# Tuning a nanobody against an RNase H type-1 domain-containing protein

The target is an RNase H type-1 domain-containing protein from Brassiceae.

Target sequence: MPNDLGVPKQWTPPTPGLVKCNFHAIWRNNRYHSGGAWITRNHMGAVGMHTRDAFAPSPDKLLAEMECLLWVLRSLRDLRLEEVSIGTDSSSLLEAIKNPSRWPRYRGFLSQIAAVCTEFEVIAFEVESSESNQVARKIAKSVLRDGRFQSHLAMGGPSWLHDLIRTEVTIVNS

Starting nanobody, numbered sequentially: DVQLVESGGGLVQPGGSLRLSCAASESISSRYNMAWYRQGPGEQRELVAVIFSSISPRYADSVKGRFTISRDNAKNMVYLLMSNLRPEDTAVYYCNRILPSPWGQGTQVTVSS

Folding the sequences together gives this model.
């Protein structure tokens, strides 16, 4: 049933040829560090890479989400991933990207996001639900646990999420 | 491997309008970002406009509000509607996917009184 035409309930793979990057920004308040995480998967659901990072405190959640998205896009560009799909569960972020003139307070960040998007052959944005973005959300939440850490790019998925990642692929293929 | 052919250029007076067309030799999926570039005499090629699949088009500051990029996927065409043209818009205009090469021959736009 296509009853969630704009908001999937399960993780969905990208079309063949694209790499899908799911990301999530984590923000609690304007005094704590914010952060984010991203994970790439191909059309078979096989994980390419993932990472997480912490950022300076951000005044509000939407700015934290935009900062995180810029970090994601620049990371994917630096990895030479030219054909990507970006999955996010932030409807406010997606609306801002689609209609940037309606968000003058965020114009600087939105302009930077659009500029980096020009460096991809293919870039599409997909809406996620909390259910379809669980892996990215869980990785991002782990940033709040760790006050100080070294961020690094990792091949494959985090081992502590192996079962969730396998389940998401199994459900898609069933 | 896709060839792109630009057309619609010409001589126009300041304040005039032109519509450039870009025909692809094969179907290009609407997911691909497409762009118009221009190169003035003795200048580097510069990005003028980009059309994306799912977000608003982006324009160079020098053309915002005057130019409009669009695409017709059924006809396999990309367009650049240029309004209120100025002498500094004089250039050879190229369309391409975001990554360079191969370039078409372009279409000359000359804005002169």
């Amino acid at each position: 049933m296509p009853n969630d035409l704009g908001v999937p309930k399960q993780w969905t793979p990208p079309t063949p040829g694209l790499v899908k990057c799911n990301f999530h920004a984590i923000w609690r308040n304007n005094r704590y560090h914010s952060g984010g995480a991203w994970i790439t998967r191909n059309h078979m659901g096989a994980v390419g890479m993932h990472t997480r990072d912490a950022f300076a405190p951000s005044p509000d959640k939407l700015l934290a989400e935009m900062e995180c998205l810029l970090w994601v896009l620049r990371s994917l560009r630096d990895l030479r991933l030219e054909e990507v799909s970006i999955g996010t569960d932030s409807s406010s972020l997606l609306e801002a990207i689609k209609n940037p003139s309606r968000w003058p307070r965020y114009r600087g960040f939105l302009s930077q996001i659009a500029a980096v998007c020009t460096e991809f052959e293919v870039i599409a944005f997909e809406v996620e639900s909390s259910e379809s973005n669980q892996v990215a959300r869980k990785i991002a939440k782990s940033v709040l646990r760790d006050g100080r850490f070294q961020s690094h790019l990792a091949m494959g998925g985090p081992s502590w999420l192996h079962d969730l990642i396998r389940t998401e692929v199994t459900i898609v293929n069933s | 491997d896709v060839q792109l052919v630009e057309s619609g250029g010409g001589l126009v007076q300041p304040g005039g309008s032109l519509r450039l067309s870009c025909a692809a030799s094969e179907s290009i999926s609407s997911r691909y970002n497409m762009a118009w570039y221009r190169q003035g005499p003795g200048e580097q090629r510069e990005l003028v406009a980009v059309i994306f699949s799912s977000i608003s088009p982006r324009y160079a500051d020098s053309v915002k509000g005057r130019f409009t990029i669009s695409r017709d996927n059924a006809k396999n065409m990309v367009y650049l509607l240029m309004s209120n043209l100025r002498p500094e818009d004089t250039a050879v205009y190229y369309c391409n996917r975001i990554l360079p090469s191969p370039w078409g021959q372009g279409t000359q736009v000359t804005v002169s009184s």

Every structure and binding outcome here is a computed prediction, not a laboratory measurement.

## Across the three binding loops

Problem 1: What does changing isoleucine 98 to arginine, in the binder's CDR3, do to affinity?

Solution: Predicted affinity stays about the same, so the starting design remains the incumbent, the best so far. Ile98 only grazes target residues Thr118 to Glu121. Arginine rests against Thr118, Glu119 and Phe120 and hydrogen-bonds to the Thr118 backbone, while binder Asn33 gains a bond to the target's Cys117 backbone. The cost of desolvating a charge may offset these gains.

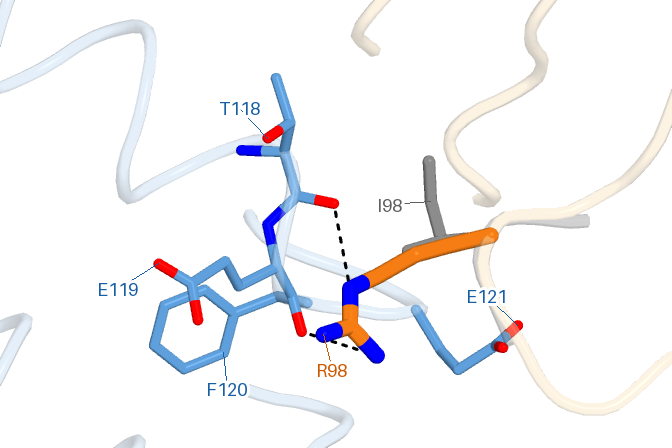
Isoleucine 98 (gray) to arginine (orange), with target Thr118, Glu119, Phe120 and Glu121 in blue. The close-ups each come from a single predicted structure, whose polar contacts are dashed; the text counts only contacts that most of the models share.

Problem 2: Would changing tyrosine 32 to tryptophan, in CDR1, improve on the incumbent?

Solution: No, it is a predicted setback. Tyrosine lies against target Glu121 and Val122, which tryptophan hardly touches. The larger ring probably fits this spot less well.

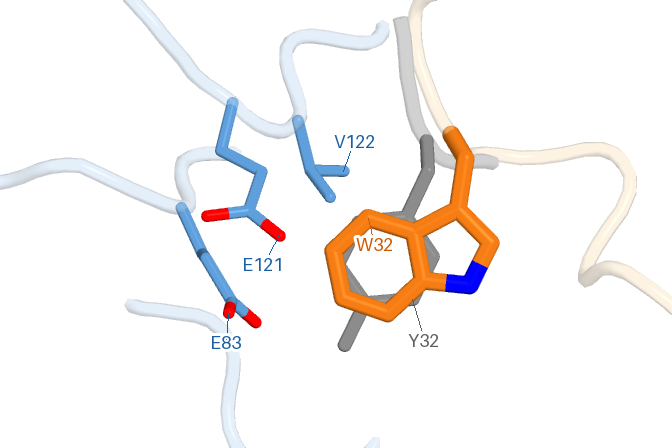
Tyrosine 32 to tryptophan, near target Glu83, Glu121 and Val122.

Problem 3: Would the nanobody bind better or worse after changing arginine 58 to valine, in CDR2?

Solution: Worse, the model predicts. Arginine hydrogen-bonds to target Ser111 and covers Ala114 and Ala115 on a helix. Valine keeps Ala114 and adds Thr118 but loses Ser111 and Ala115, perhaps being too small to span this surface.

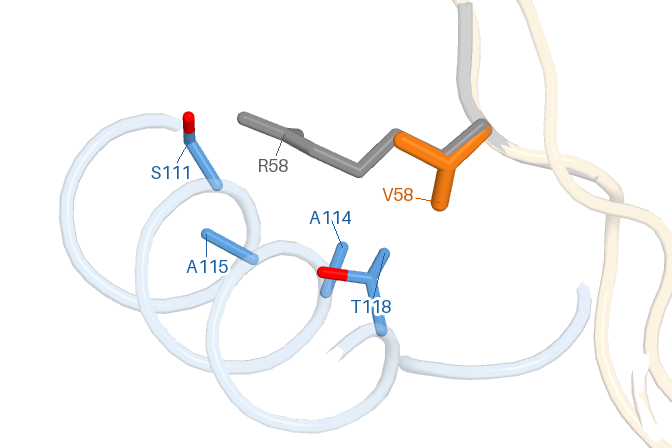
Arginine 58 to valine, with target Ser111, Ala114, Ala115 and Thr118.

Problem 4: What is the expected effect of changing arginine 31 to valine, in CDR1?

Solution: Binding is expected to diminish sharply. Arginine forms a salt bridge with target Glu83, hydrogen-bonds to Thr15 and leans on Leu18 and Val122. Valine has neither its reach nor its charge, and the model cannot place the variant reliably.

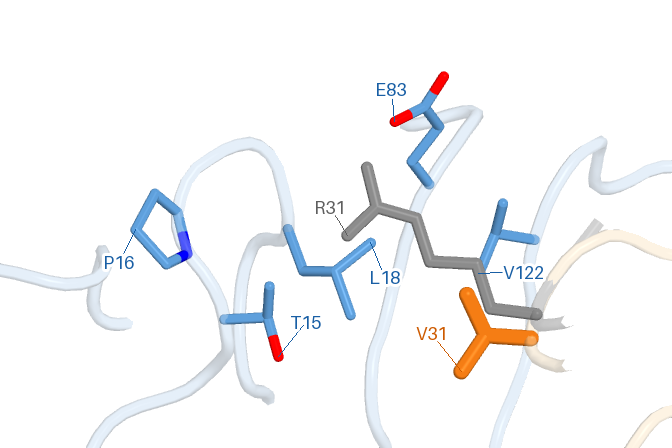
Arginine 31 to valine, among target Thr15, Leu18, Glu83 and Val122.

## The target's strand and neighbouring loops

Problem 5: Does changing serine 54 to glutamine, in CDR2, favour binding or disfavour it?

Solution: It favours predicted binding, and this variant becomes the incumbent. Glutamine keeps serine's hydrogen bond to the backbone of target Phe125 and adds packing against Ala124 and Phe125. That extra contact with the strand seems to outweigh a lost bond between binder Ser53 and the target's Ile123 backbone.

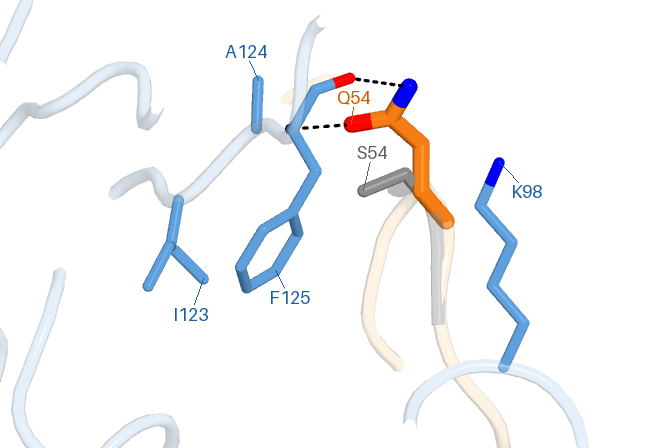
Serine 54 to glutamine, beside target Ile123, Ala124 and Phe125.

Problem 6: What happens to affinity on changing leucine 99 to isoleucine, in CDR3?

Solution: Computed affinity is about level, so leucine stays. Both isomers touch target Glu82 and Glu121. Isoleucine adds a backbone hydrogen bond to Glu121, but binder Gln54 loses its packing on target Phe125, and binder Ile98 on target Glu119. The effects may cancel.

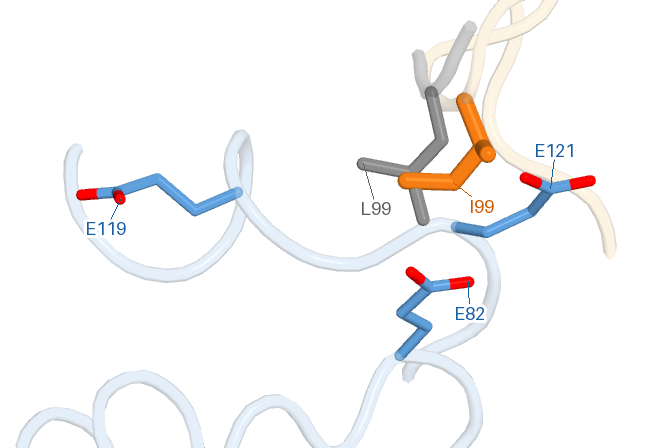
Leucine 99 to isoleucine, with target Glu82, Glu119 and Glu121.

Problem 7: Would changing asparagine 33 to phenylalanine, in CDR1, give a better design?

Solution: No, the prediction is a large setback, with no trustworthy binding arrangement. Asparagine hydrogen-bonds to the backbone of target Phe120 and sits against Glu121, pairing with it backbone to backbone. A bulky ring with no hydrogen-bonding group plausibly disrupts this close fit.

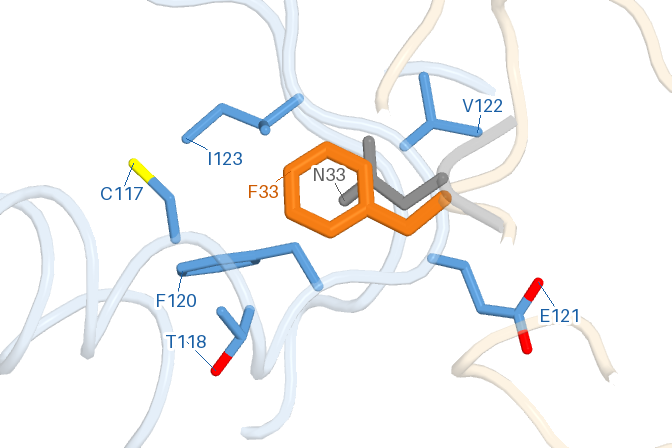
Asparagine 33 to phenylalanine, laid onto the earlier design's pose, with target residues Cys117 to Ile123.

Problem 8: Is binding better or worse after changing proline 100 to lysine, in CDR3?

Solution: Better, as modelled, and the change is carried forward. Proline makes no lasting contact, whereas lysine lies against target Glu121 and forms a salt bridge with it, a likely source of the gain. Binder Leu99 also picks up target Phe120, while binder Ile98 leaves target Glu119.

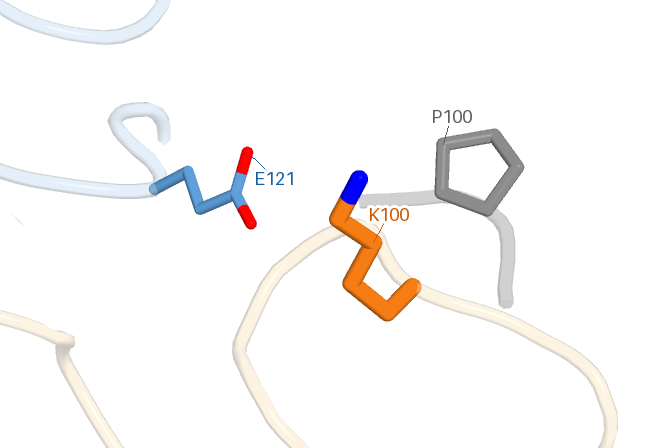
Proline 100 to lysine, with target Glu121.

Problem 9: With binder Lys100 in place, what should we expect from leucine 99 to isoleucine?

Solution: Binding is expected to weaken. Isoleucine keeps leucine's contacts with target Glu82, Phe120 and Glu121, and both it and binder Ile98 gain target Glu119. The contacts do not explain the decline, but comparison with round 6 suggests that a change's effect depends on its neighbours.

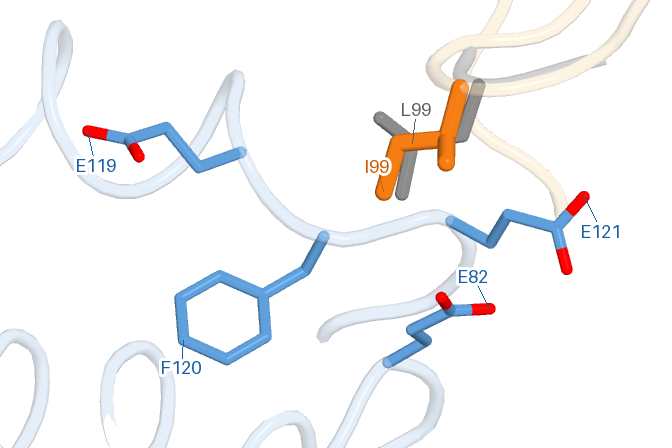
Leucine 99 to isoleucine, with target Glu82, Glu119, Phe120 and Glu121.

Problem 10: Does changing tyrosine 32 to threonine help or hinder binding?

Solution: It hinders predicted binding. The shorter side chain only brushes target Glu121 and Val122. Binder Arg31 also loses target Val122, and binder Leu99 loses target Phe120 and Glu121, so tyrosine may support the surrounding contacts.

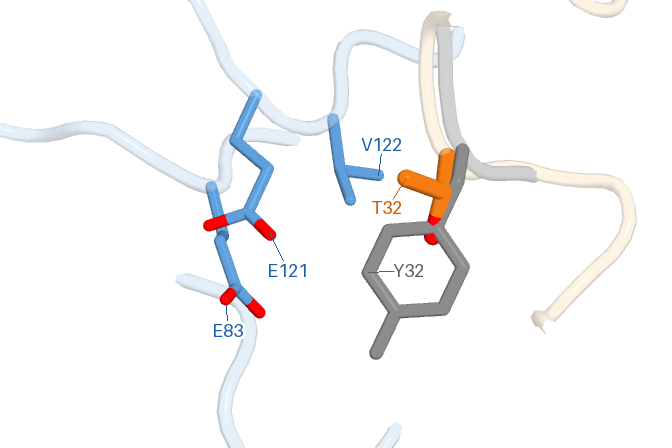
Tyrosine 32 to threonine, near target Glu83, Glu121 and Val122.

Problem 11: What does changing glutamine 54 to tryptophan do to affinity?

Solution: It greatly reduces predicted affinity, leaving the binder's placement uncertain. Glutamine fits against target Ala124 and Phe125 and bonds to the latter's backbone. A rigid double ring may be too large for that space.

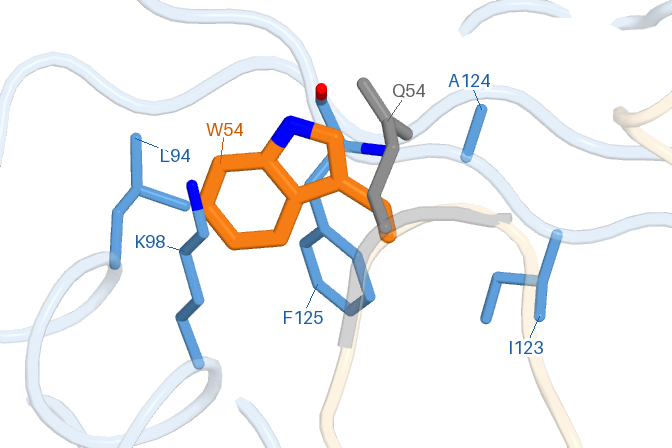
Glutamine 54 to tryptophan, with target Leu94, Lys98, Ala124 and Phe125.

Problem 12: Would changing arginine 31 to threonine improve on the incumbent?

Solution: No, it is a major computed setback, and no dependable complex emerges. In this incumbent, arginine's only contact is with target Val122, which hardly explains so large a loss. Since valine fares similarly, length or positive charge may matter.

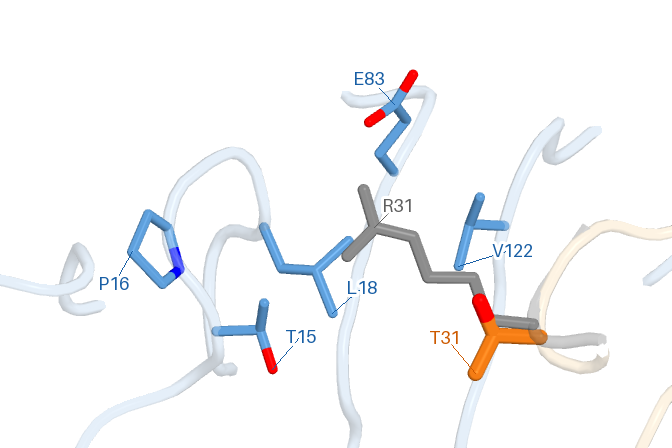
Arginine 31 to threonine, among target Thr15, Leu18, Glu83 and Val122.

Problem 13: Would the nanobody bind better or worse after changing glutamine 54 to glutamate?

Solution: Worse, by prediction. Glutamate retains the contact with target Ala124 and the bond to the Phe125 backbone, but no longer packs against Phe125. The shapes are similar, so the negative charge probably suits this nonpolar patch poorly.

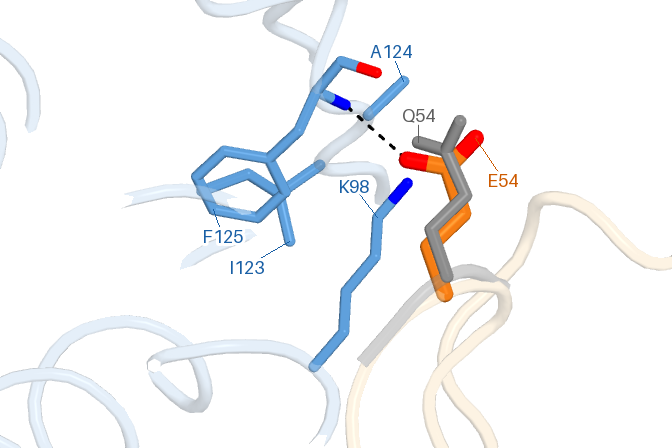
Glutamine 54 to glutamate, beside target Lys98, Ala124 and Phe125.

Problem 14: What is the expected effect of changing tyrosine 32 to proline?

Solution: Binding is expected to fall steeply, and the model finds no convincing fit. Proline removes the aromatic ring that meets target Glu121 and Val122. It also constrains the backbone, which could disturb the hydrogen bonds of binder Asn33 next door.

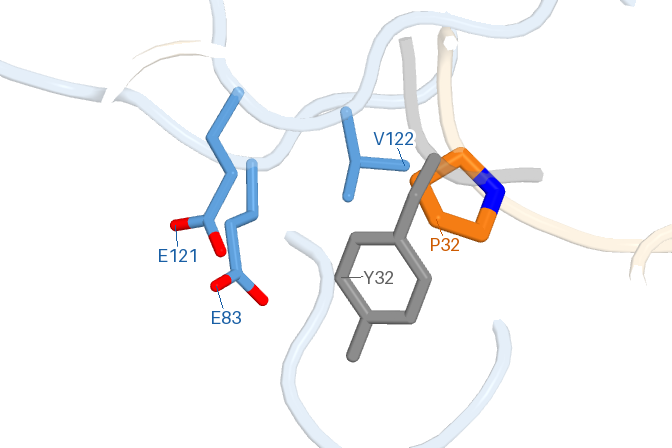
Tyrosine 32 to proline, near target Glu83, Glu121 and Val122.

## The target's helices

Problem 15: Does changing serine 56 to proline, in CDR2, favour binding or disfavour it?

Solution: It favours modelled binding and joins the incumbent. Serine hydrogen-bonds to the backbone of target Lys98 and touches target Pro100. Proline gives up the bond and nestles against both, while binder Leu99 gains target Glu119. Closer packing or a stiffer loop may be responsible.

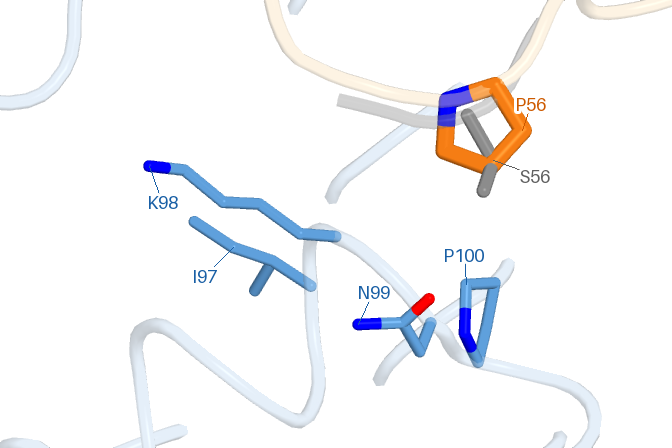
Serine 56 to proline, with target Ile97, Lys98, Asn99 and Pro100.

Problem 16: How does affinity respond to changing the binder's isoleucine 98 to tyrosine?

Solution: Predicted affinity drops sharply. Tyrosine keeps isoleucine's contact with target Thr118 and adds a bond to its backbone. However, target Glu121 loses its salt bridge with binder Arg97 and its contact with binder Tyr32, and binder Leu99 leaves target Glu82. Accommodating the ring seems to unsettle its neighbours.

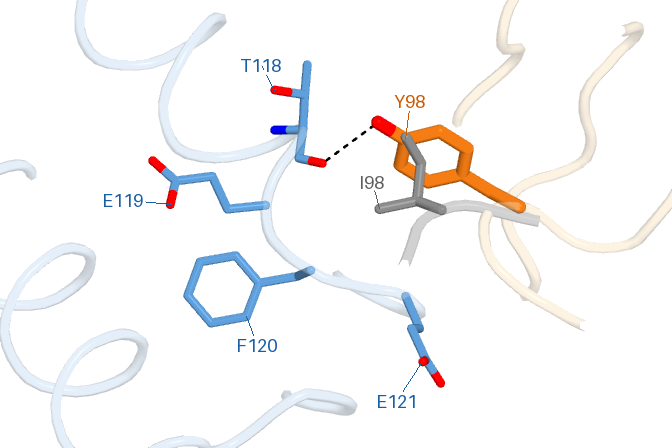
Isoleucine 98 to tyrosine, with target Thr118, Glu119, Phe120 and Glu121.

Problem 17: Would changing arginine 58 to tryptophan improve on the incumbent?

Solution: Yes, it is a predicted improvement and is kept. Tryptophan gives up arginine's bond to the target's Ser111 backbone but still covers Ala114 and Ala115 and adds Thr118. Binder Ile98 gains target Phe120, while binder Leu99 loses target Glu119 and Phe120. Taken with valine in round 3, this suggests that broad coverage of the helix matters more than the hydrogen bond.

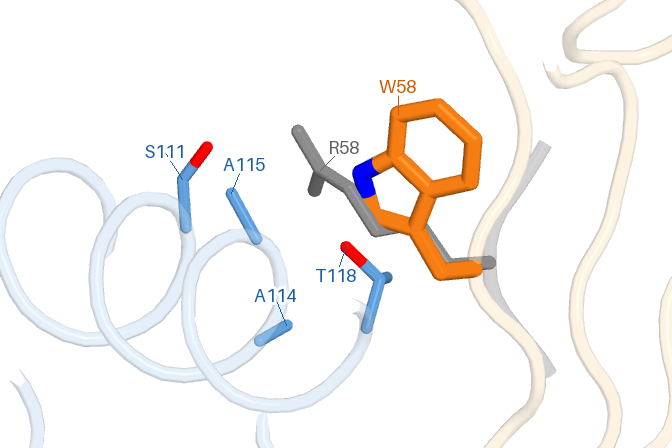
Arginine 58 to tryptophan, with target Ser111, Ala114, Ala115 and Thr118.

## The whole interface

The best design combines serine 54 to glutamine, proline 100 to lysine, serine 56 to proline and arginine 58 to tryptophan. It is predicted to bind far better than the start, with a confidently modelled interface.

Final sequence: DVQLVESGGGLVQPGGSLRLSCAASESISSRYNMAWYRQGPGEQRELVAVIFSQIPPWYADSVKGRFTISRDNAKNMVYLLMSNLRPEDTAVYYCNRILKSPWGQGTQVTVSS

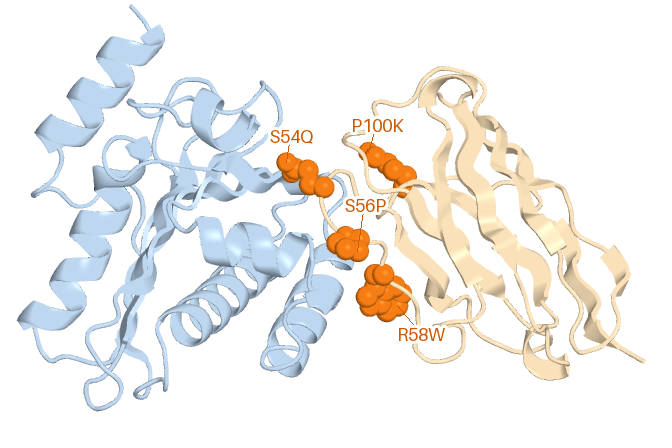
The final complex, with the target pale blue, the binder pale orange and the changed side chains as orange spheres.

In CDR1, the predictions favour keeping a long, basic Arg31, an aromatic Tyr32 and a small, hydrogen-bonding Asn33 against target Phe120 to Val122. In CDR3, they favour positive charges at Arg97 and Lys100 for target Glu121, with Ile98 and Leu99 between them. In CDR2, they favour neutral Gln54 on the target's strand, and compact Pro56 and broad Trp58 on its helices, alongside the unchanged hydrophobic Phe52 and Ile55.

They argue against short side chains at binder positions 31 and 58, bulky rings at 33, 54 and 98, a negative charge at 54, and replacing Tyr32. Extra contacts alone do not ensure better predicted binding, so check what each change costs its neighbours.